Client: Which surface of the target does this minibinder cover?

Consultant: It lies across several strands of a KTSC domain-containing protein from Alphaproteobacteria, along with neighbouring helices and an acidic loop. The structures and binding effects here all come from computation, with nothing measured in an assay.

Client: Here is the target: MFISPKYVPDAQWDPERWNGLSQEEAMEQMPGDVVMELGEEIASQSWRNGSWSNVYEYNGKFYSFDEVDMVEFDSPQDAFKRANIGRNDFDEIDSQYVDSKYKHLV

And the starting binder, 80 residues long: KMTQAEKVVSFFEARIEYDKEKLADLKERGASDEDIDALIKEIEILEEYFPFVQELIEAGGGELSVLDRFIVRYILRRFR

In silico complex, binder last:
């Protein structure tokens, strides 16, 4: 119930979409998918070779994604670093989005 | 804002194009047969998986189900 009503209120949670799981059960079993659905994307970047990464903010935590893996952080600086936001030394940046609230971290 | 399905399609399109350009460059520079063969193999695998992933997305109406995302993540780990 306290996971995050901000983006998908509990009344709009559709168990059929989540294999019959409650919101709490889904957060336990597939937290990355819940974070992507309910969290706020605060950074996204892609490179010329097709690779991409994202950072989400959800319930006061920061989650970095590198296409497939999620890692939770207490700070946005650490999430940005793990997601290589702003980094272009291994390949050209193709596109970038950073929430204005966090642009000072890049 | 791109959906996960759109990001996955974009990955395959960009990586296949990038790898083919890199392959042409390796051949022009006279790179080793081992490096060239490894890249050819990666391109073949990308081209094999891309239609399968597109079928998953099409079957889901342009989205990836939670279960299909698991399958796609497993595939993507090959190209990390």
């Amino acid at each position: 119930m306290f996971i995050s009503p901000k983006y998908v209120p509990d009344a709009q949670w559709d168990p059929e979409r989540w294999n019959g799981l409650s919101q709490e059960e889904a957060m336990e079993q597939m937290p990355g998918d819940v974070v992507m659905e309910l969290g706020e994307e605060i950074a996204s970047q892609s490179w010329r070779n097709g690779s991409w990464s994202n950072v989400y903010e959800y319930n006061g935590k920061f989650y970095s994604f590198d296409e497939v893996d999620m890692v939770e952080f207490d700070s946005p600086q650490d999430a940005f670093k793990r997601a290589n936001i702003g980094r272009n030394d291994f390949d050209e940046i193709d596109s970038q989005y950073v929430d204005s609230k966090y642009k000072h971290l890049v | 804002k791109m959906t996960q399905a759109e990001k996955v399609v974009s990955f395959f399109e960009a990586r296949i194009e990038y790898d083919k350009e890199k392959l042409a460059d390796l051949k022009e520079r006279g790179a080793s047969d081992e490096d060239i063969d490894a890249l050819i193999k990666e391109i073949e695998i990308l081209e094999e998986y891309f239609p399968f992933v597109q079928e998953l997305i099409e079957a889901g109406g342009g989205e990836l189900s939670v279960l299909d995302r698991f399958i796609v993540r497993y595939i993507l780990r090959r190209f990390r």

Binder Ala14, in helix 1, only grazes target Arg48, Asn49 and Gly50. How would p.Ala14Lys change the interaction?

Consultant: It is predicted to strengthen it. The lysine forms a salt bridge with target Asp94, hydrogen-bonds to Ser46 and rests on Gly50, while binder Phe70 picks up target Met30. A long, positive side chain probably reaches partners that alanine cannot. This becomes the working design.

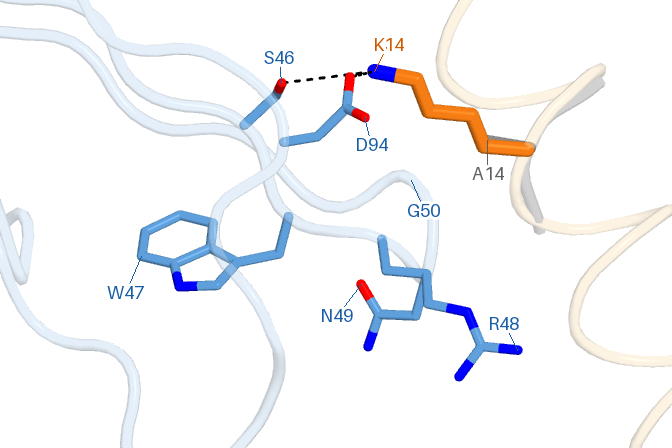
The p.Ala14Lys substitution near target Ser46, Gly50 and Asp94, with the old side chain gray, the new one orange and target residues blue. Only one of the repeated predictions is pictured each time, with dashes for its possible hydrogen bonds; the description keeps to bonds found in a majority of the models.

Client: Binder Val66, in helix 3, sits against target Trp18, Met30 and Asp33. Does binding survive p.Val66Phe intact?

Consultant: No, predicted binding weakens. The ring keeps those partners and adds target Arg17, but binder Phe70 loses Met30. The site may accommodate bulk poorly. Valine stays.

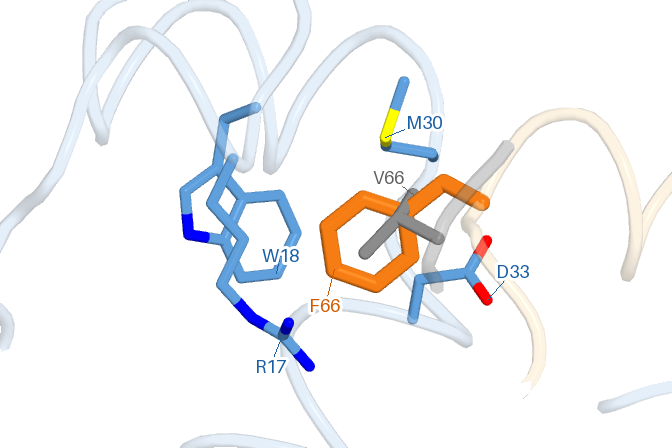
The p.Val66Phe substitution beside target Arg17, Trp18, Met30 and Asp33.

Client: Binder Lys7, in helix 1, pairs with target Glu41 and lies on Trp52. Gain, loss or no change from p.Lys7Ile?

Consultant: A large predicted loss. Isoleucine still meets Trp52, but the salt bridge goes, as does binder Phe70's contact with target Met30. Nonpolar contact alone seems insufficient here, so lysine stays.

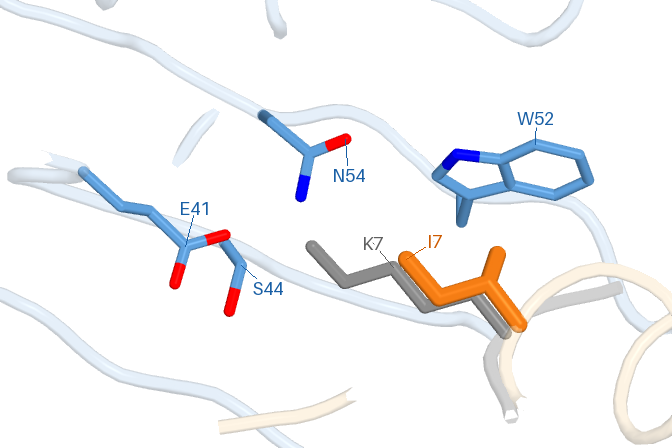
The p.Lys7Ile substitution with target Glu41, Ser44, Trp52 and Asn54.

Client: This step changes that same lysine together with binder Tyr74, a helix 3 residue with no stable target partner. Would you expect p.Lys7Arg with p.Tyr74Gly to loosen the binder's hold?

Consultant: No, the modelled hold tightens, and both enter the working design. Arginine keeps the bridge to target Glu41 and the contact with Trp52, while glycine has no steady partner either. The contacts don't explain the gain or show which substitution supplies it.

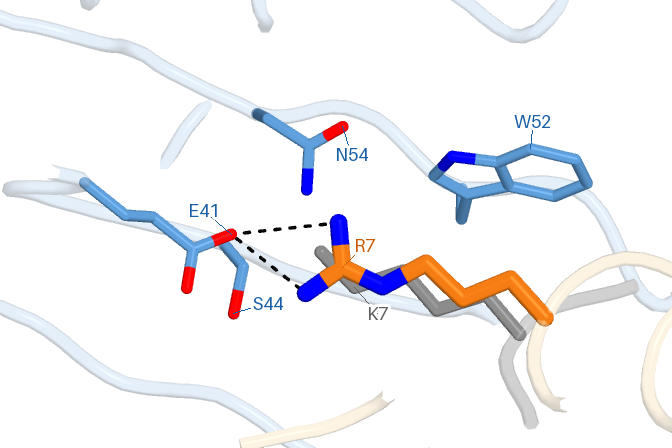
The p.Lys7Arg substitution with target Glu41, Ser44, Trp52 and Asn54.

Client: In helix 1, binder Phe11 covers target Gly50 and Trp52, and binder Glu21 pairs with target Arg48. Which way does affinity shift with p.Phe11Leu plus p.Glu21Trp?

Consultant: Sharply downward, by prediction. Leucine keeps both partners and adds target Glu67, but tryptophan hardly reaches Arg48. Losing the salt bridge, the aromatic ring at position 11, or both could be responsible. Neither substitution is kept.

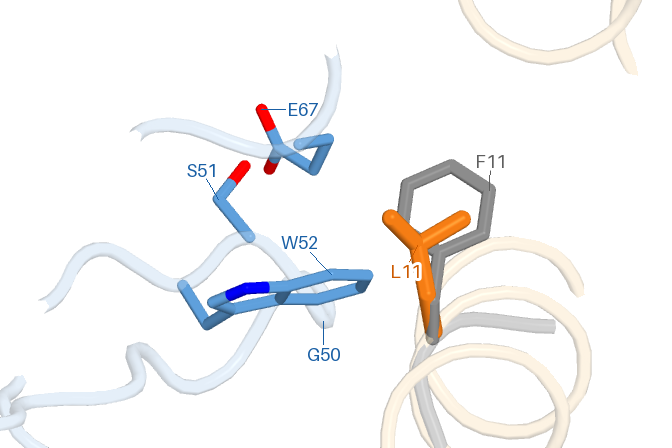
The p.Phe11Leu substitution near target Gly50, Trp52 and Glu67.

Client: Binder Val66 currently touches target Trp18 and Met30. How would p.Val66Thr change the interaction?

Consultant: It is expected to weaken it. Threonine gives up those contacts and hydrogen-bonds to target Asp33, which loses its salt bridge with binder Arg73. Binder Leu67 also leaves target Asn19. Despite some new packing elsewhere, a hydroxyl looks a poor trade for nonpolar contact, and valine stays.

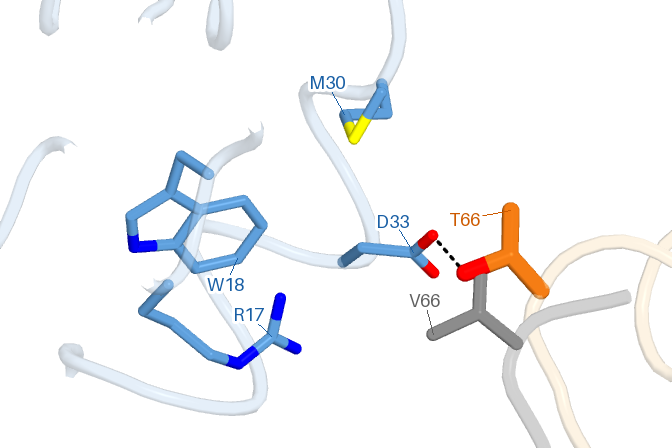
The p.Val66Thr substitution beside target Trp18, Met30 and Asp33.

Client: Binder Arg80, at the chain's end, bridges to target Asp66 and Asp69 and touches Val68. Does binding survive p.Arg80Gln intact?

Consultant: Yes, predicted binding is about the same. Glutamine hydrogen-bonds to target Asp66 and Glu67 and keeps Val68, which may offset the lost salt bridges. The working design retains arginine.

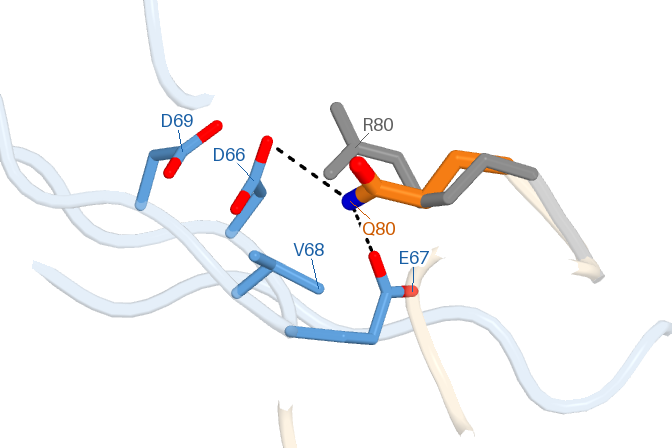
The p.Arg80Gln substitution by target Asp66, Glu67, Val68 and Asp69.

Client: Binder Gln4, in helix 1, touches target Met36, and binder Val66 still meets target Trp18 and Met30. Gain, loss or no change from p.Gln4Tyr with p.Val66Pro?

Consultant: A predicted gain, and both are carried forward. Tyrosine lies against target Met36, Trp52 and Phe65 and hydrogen-bonds to the Glu67 backbone. Proline meets target Arg17, Trp18 and Asp33. Elsewhere, binder Arg7, Glu63 and Arg69 gain contacts with target Ser44, Arg17 and Met36, respectively. Tyrosine plausibly fills a hydrophobic patch while compact proline suits the start of a helix, but their contributions can't be separated.

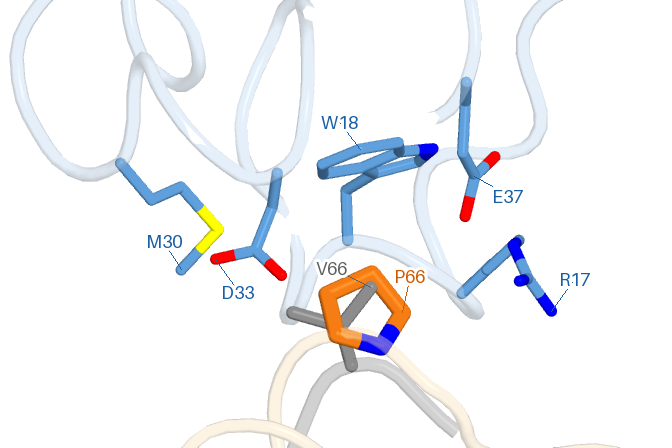
The p.Val66Pro substitution beside target Arg17, Trp18, Met30 and Asp33.

Client: Binder Arg69, in helix 3, bridges to target Asp33 and Glu37 and touches Met36, though it lies near the similarly charged Arg17. Would you expect p.Arg69Tyr to loosen the hold?

Consultant: Yes, the computed hold loosens greatly. Tyrosine keeps only Met36. Binder Glu63 and Pro66 also lose target Arg17, and the proline loses Trp18. The acidic pair apparently needs a positive partner, so arginine stays.

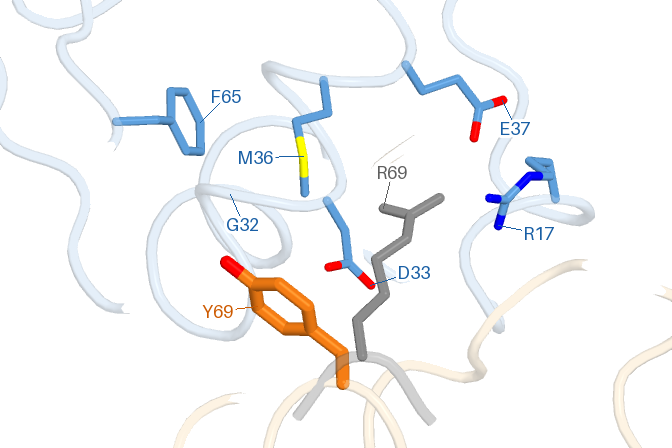
The p.Arg69Tyr substitution among target Arg17, Asp33, Met36 and Glu37.

Client: Further along helix 3, binder Leu76 touches target Trp52, while binder Arg77 touches target Val68 and pairs with Asp69. Predict how p.Leu76Trp with p.Arg77Leu shifts affinity.

Consultant: Expected affinity drops steeply, and neither is kept. Tryptophan adds target Glu67, and leucine keeps Val68 without the salt bridge. Binder Tyr4 loses target Phe65 and its hydrogen bond to Glu67. The bulky tryptophan may disturb that tyrosine, though the lost charge could also matter.

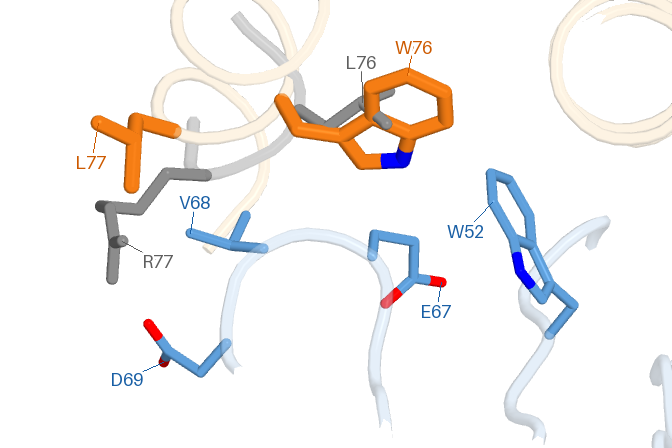
The p.Leu76Trp and p.Arg77Leu substitutions with target Trp52, Glu67, Val68 and Asp69.

Client: Binder Arg7 now hydrogen-bonds to target Ser44 and lies on Trp52. How would p.Arg7Gln change the interaction?

Consultant: It would weaken it, according to the prediction. Glutamine touches and hydrogen-bonds to Trp52, but binder Tyr4 and Arg69 lose some packing. Together with the isoleucine result, this suggests that a long, positive side chain suits the position. Arginine stays.

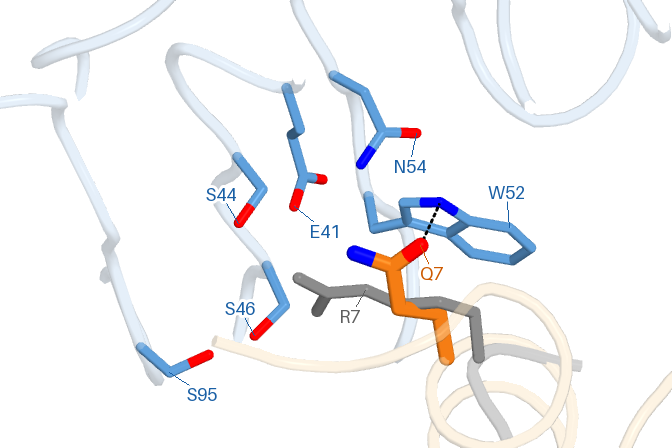
The p.Arg7Gln substitution near target Glu41, Ser44 and Trp52.

Client: Binder Glu63, in a loop, forms a salt bridge with target Arg17. Does binding survive p.Glu63Ser intact?

Consultant: No, modelled binding weakens. Serine finds no lasting partner, and binder Arg69 loses target Glu37. Glutamate, which stays, may help by balancing target Arg17's charge close to that binder arginine.

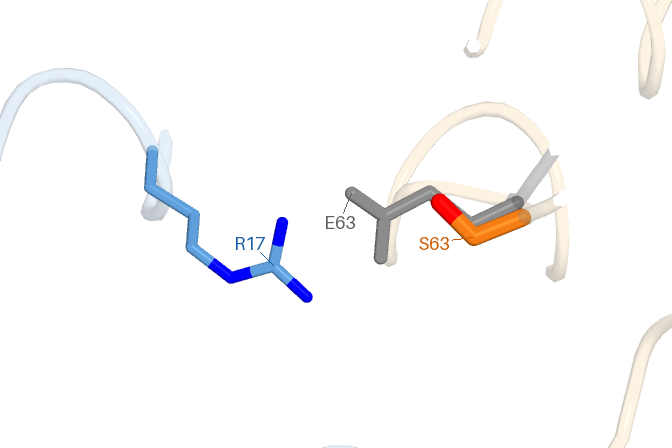
The p.Glu63Ser substitution with target Arg17.

Client: Binder Lys14 rests on target Gly50 and pairs with Asp94. Gain, loss or no change from p.Lys14His?

Consultant: Essentially no predicted change. Histidine keeps Gly50 without the salt bridge, so the earlier gain over alanine may owe more to filling space than to charge. Lysine stays in the working design.

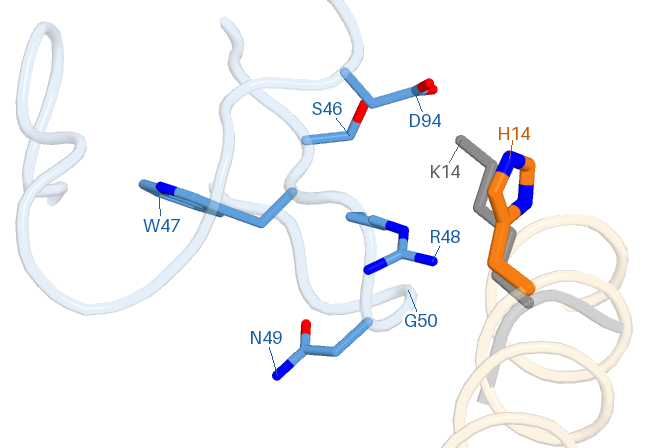
The p.Lys14His substitution near target Ser46, Gly50 and Asp94.

Client: Binder Ser65, in a loop, just brushes target Arg17, and binder Arg80 still bridges to target Asp66 and Asp69. Would you expect p.Ser65Phe with p.Arg80Lys to loosen the hold?

Consultant: No, the predicted hold is about the same. Phenylalanine settles against Arg17, and lysine bridges to target Asp66 and Glu67. One positive residue seems to stand in for another, with no evident net benefit from the pair. Neither is adopted.

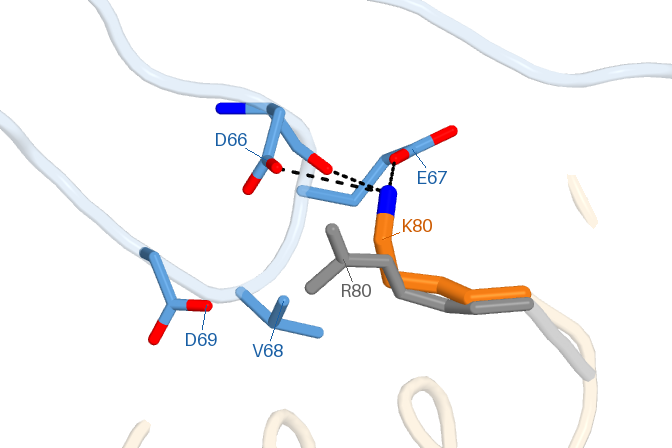
The p.Arg80Lys substitution by target Asp66, Glu67, Val68 and Asp69.

Client: So binder Arg80 keeps its aspartate partners. In which direction does p.Arg80Gln shift affinity in the present working design?

Consultant: Neither direction; computed affinity is again roughly level. Glutamine hydrogen-bonds to target Glu67 and the Asp66 backbone and touches Val68. Polar contact appears sufficient at this terminus, though arginine remains.

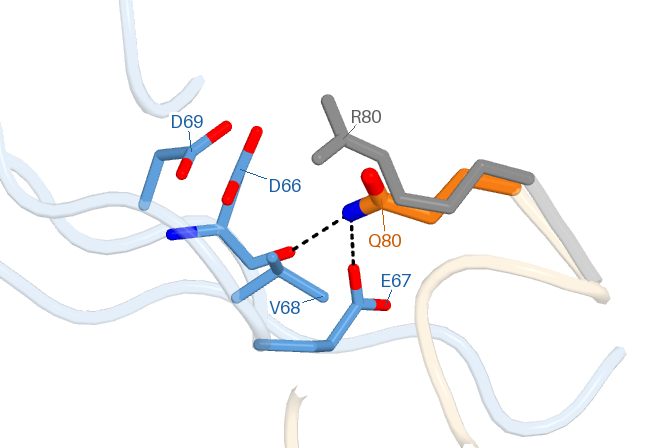
The p.Arg80Gln substitution alongside target Asp66, Glu67, Val68 and Asp69.

Client: Binder Arg15, in helix 1, hydrogen-bonds to target Ser51 and the Asn49 backbone. Binder Arg73, in helix 3, pairs with target Asp33 and touches Phe65 and Val68. How would p.Arg15Leu with p.Arg73Ala change the interaction?

Consultant: It is predicted to weaken it greatly. Leucine scarcely reaches Asn49, alanine keeps only Val68, and binder Tyr4, Pro66 and Leu67 lose some packing. Stripping polar anchors from both helices is the likely cause, with each one's share unknown. Both arginines stay.

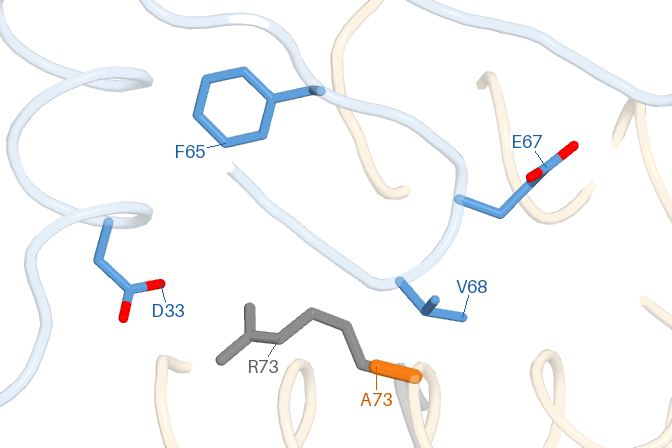
The p.Arg73Ala substitution among target Asp33, Phe65, Glu67 and Val68.

Client: In helix 3, binder Leu67 touches target Asn19, and binder Arg77 meets target Val68 and Asp69. Does binding survive p.Leu67Met with p.Arg77Ser intact?

Consultant: Yes, it is predicted to stay about level, and neither is adopted. Methionine keeps Asn19, and serine keeps Val68 without the Asp69 bridge. That bridge therefore looks dispensable, which hints that tryptophan at position 76 drives the earlier loss, without proving it.

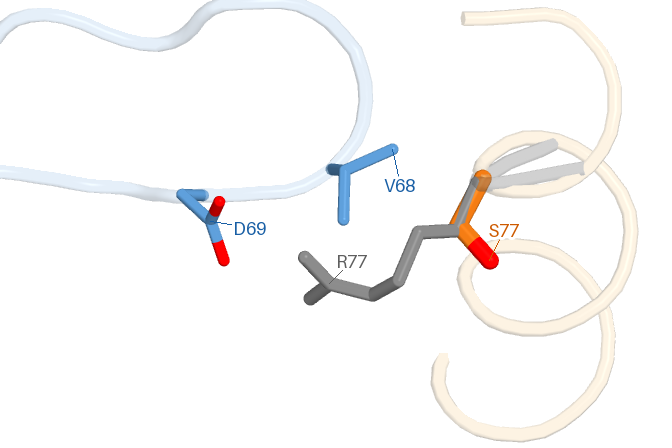
The p.Arg77Ser substitution beside target Val68 and Asp69.

Client: Binder Phe11 covers target Gly50 and Trp52, and binder Arg69 engages target Asp33, Met36 and Glu37. Gain, loss or no change from p.Phe11Leu with p.Arg69Asp?

Consultant: A large predicted loss, so neither is kept. Leucine again keeps its partners and adds target Glu67, but aspartate makes no stable contact, and binder Tyr4 and Arg7 lose contacts too. Repulsion from the target's acidic pair is plausible. Leucine is never tried alone, so its part stays uncertain.

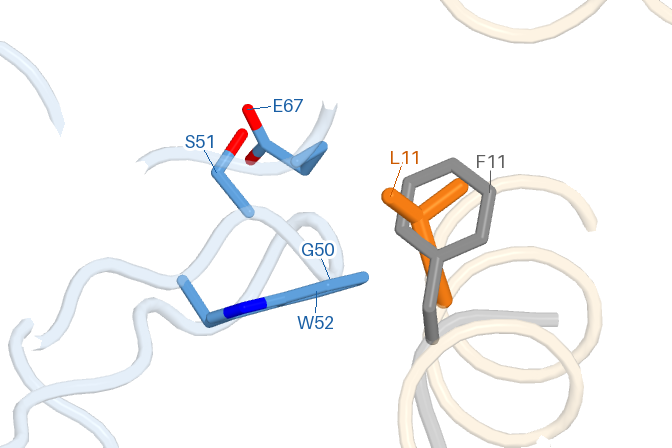
The p.Phe11Leu substitution with target Gly50, Ser51, Trp52 and Glu67.

Client: Which design comes out best overall?

Consultant: The one carrying p.Gln4Tyr, p.Lys7Arg, p.Ala14Lys, p.Val66Pro and p.Tyr74Gly. It is predicted to bind far better than the start, with a confidently modelled interface.

Its sequence is: KMTYAERVVSFFEKRIEYDKEKLADLKERGASDEDIDALIKEIEILEEYFPFVQELIEAGGGELSPLDRFIVRGILRRFR

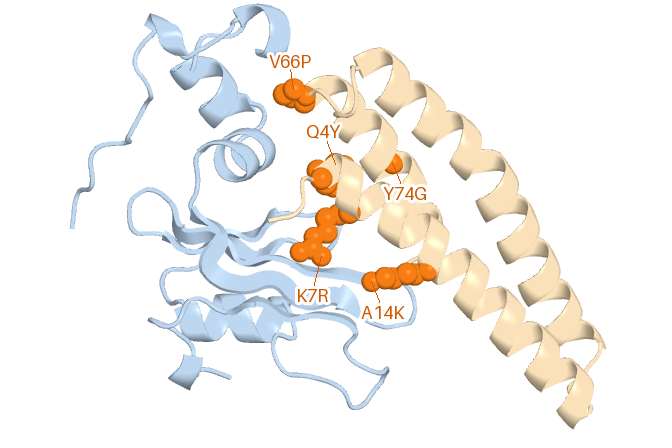
The whole final complex, with the target pale blue, the binder pale orange and side chains that differ from the start as orange spheres.

Client: What does this target want from a binder?

Consultant: The predictions favor charged anchors around a patch of aromatic packing. On binder helix 1, that means a long, positive residue at position 7 over target Trp52, and something larger than alanine at 14 against target Gly50. Binder Tyr4, Phe11, Arg15 and Glu21 look worth keeping, though their evidence comes from paired substitutions.

In and near helix 3, they favor binder Arg69 facing target Asp33 and Glu37, binder Glu63 facing target Arg17, probably binder Arg73, and a compact, nonpolar residue at 66 against target Trp18. Binder position 80 tolerates other polar residues, and 65, 67 and 77 also appear permissive.

They disfavor removing the charge at binder positions 7, 63 or 69, placing a large ring or a hydroxyl at 66, and possibly adding bulk at 76.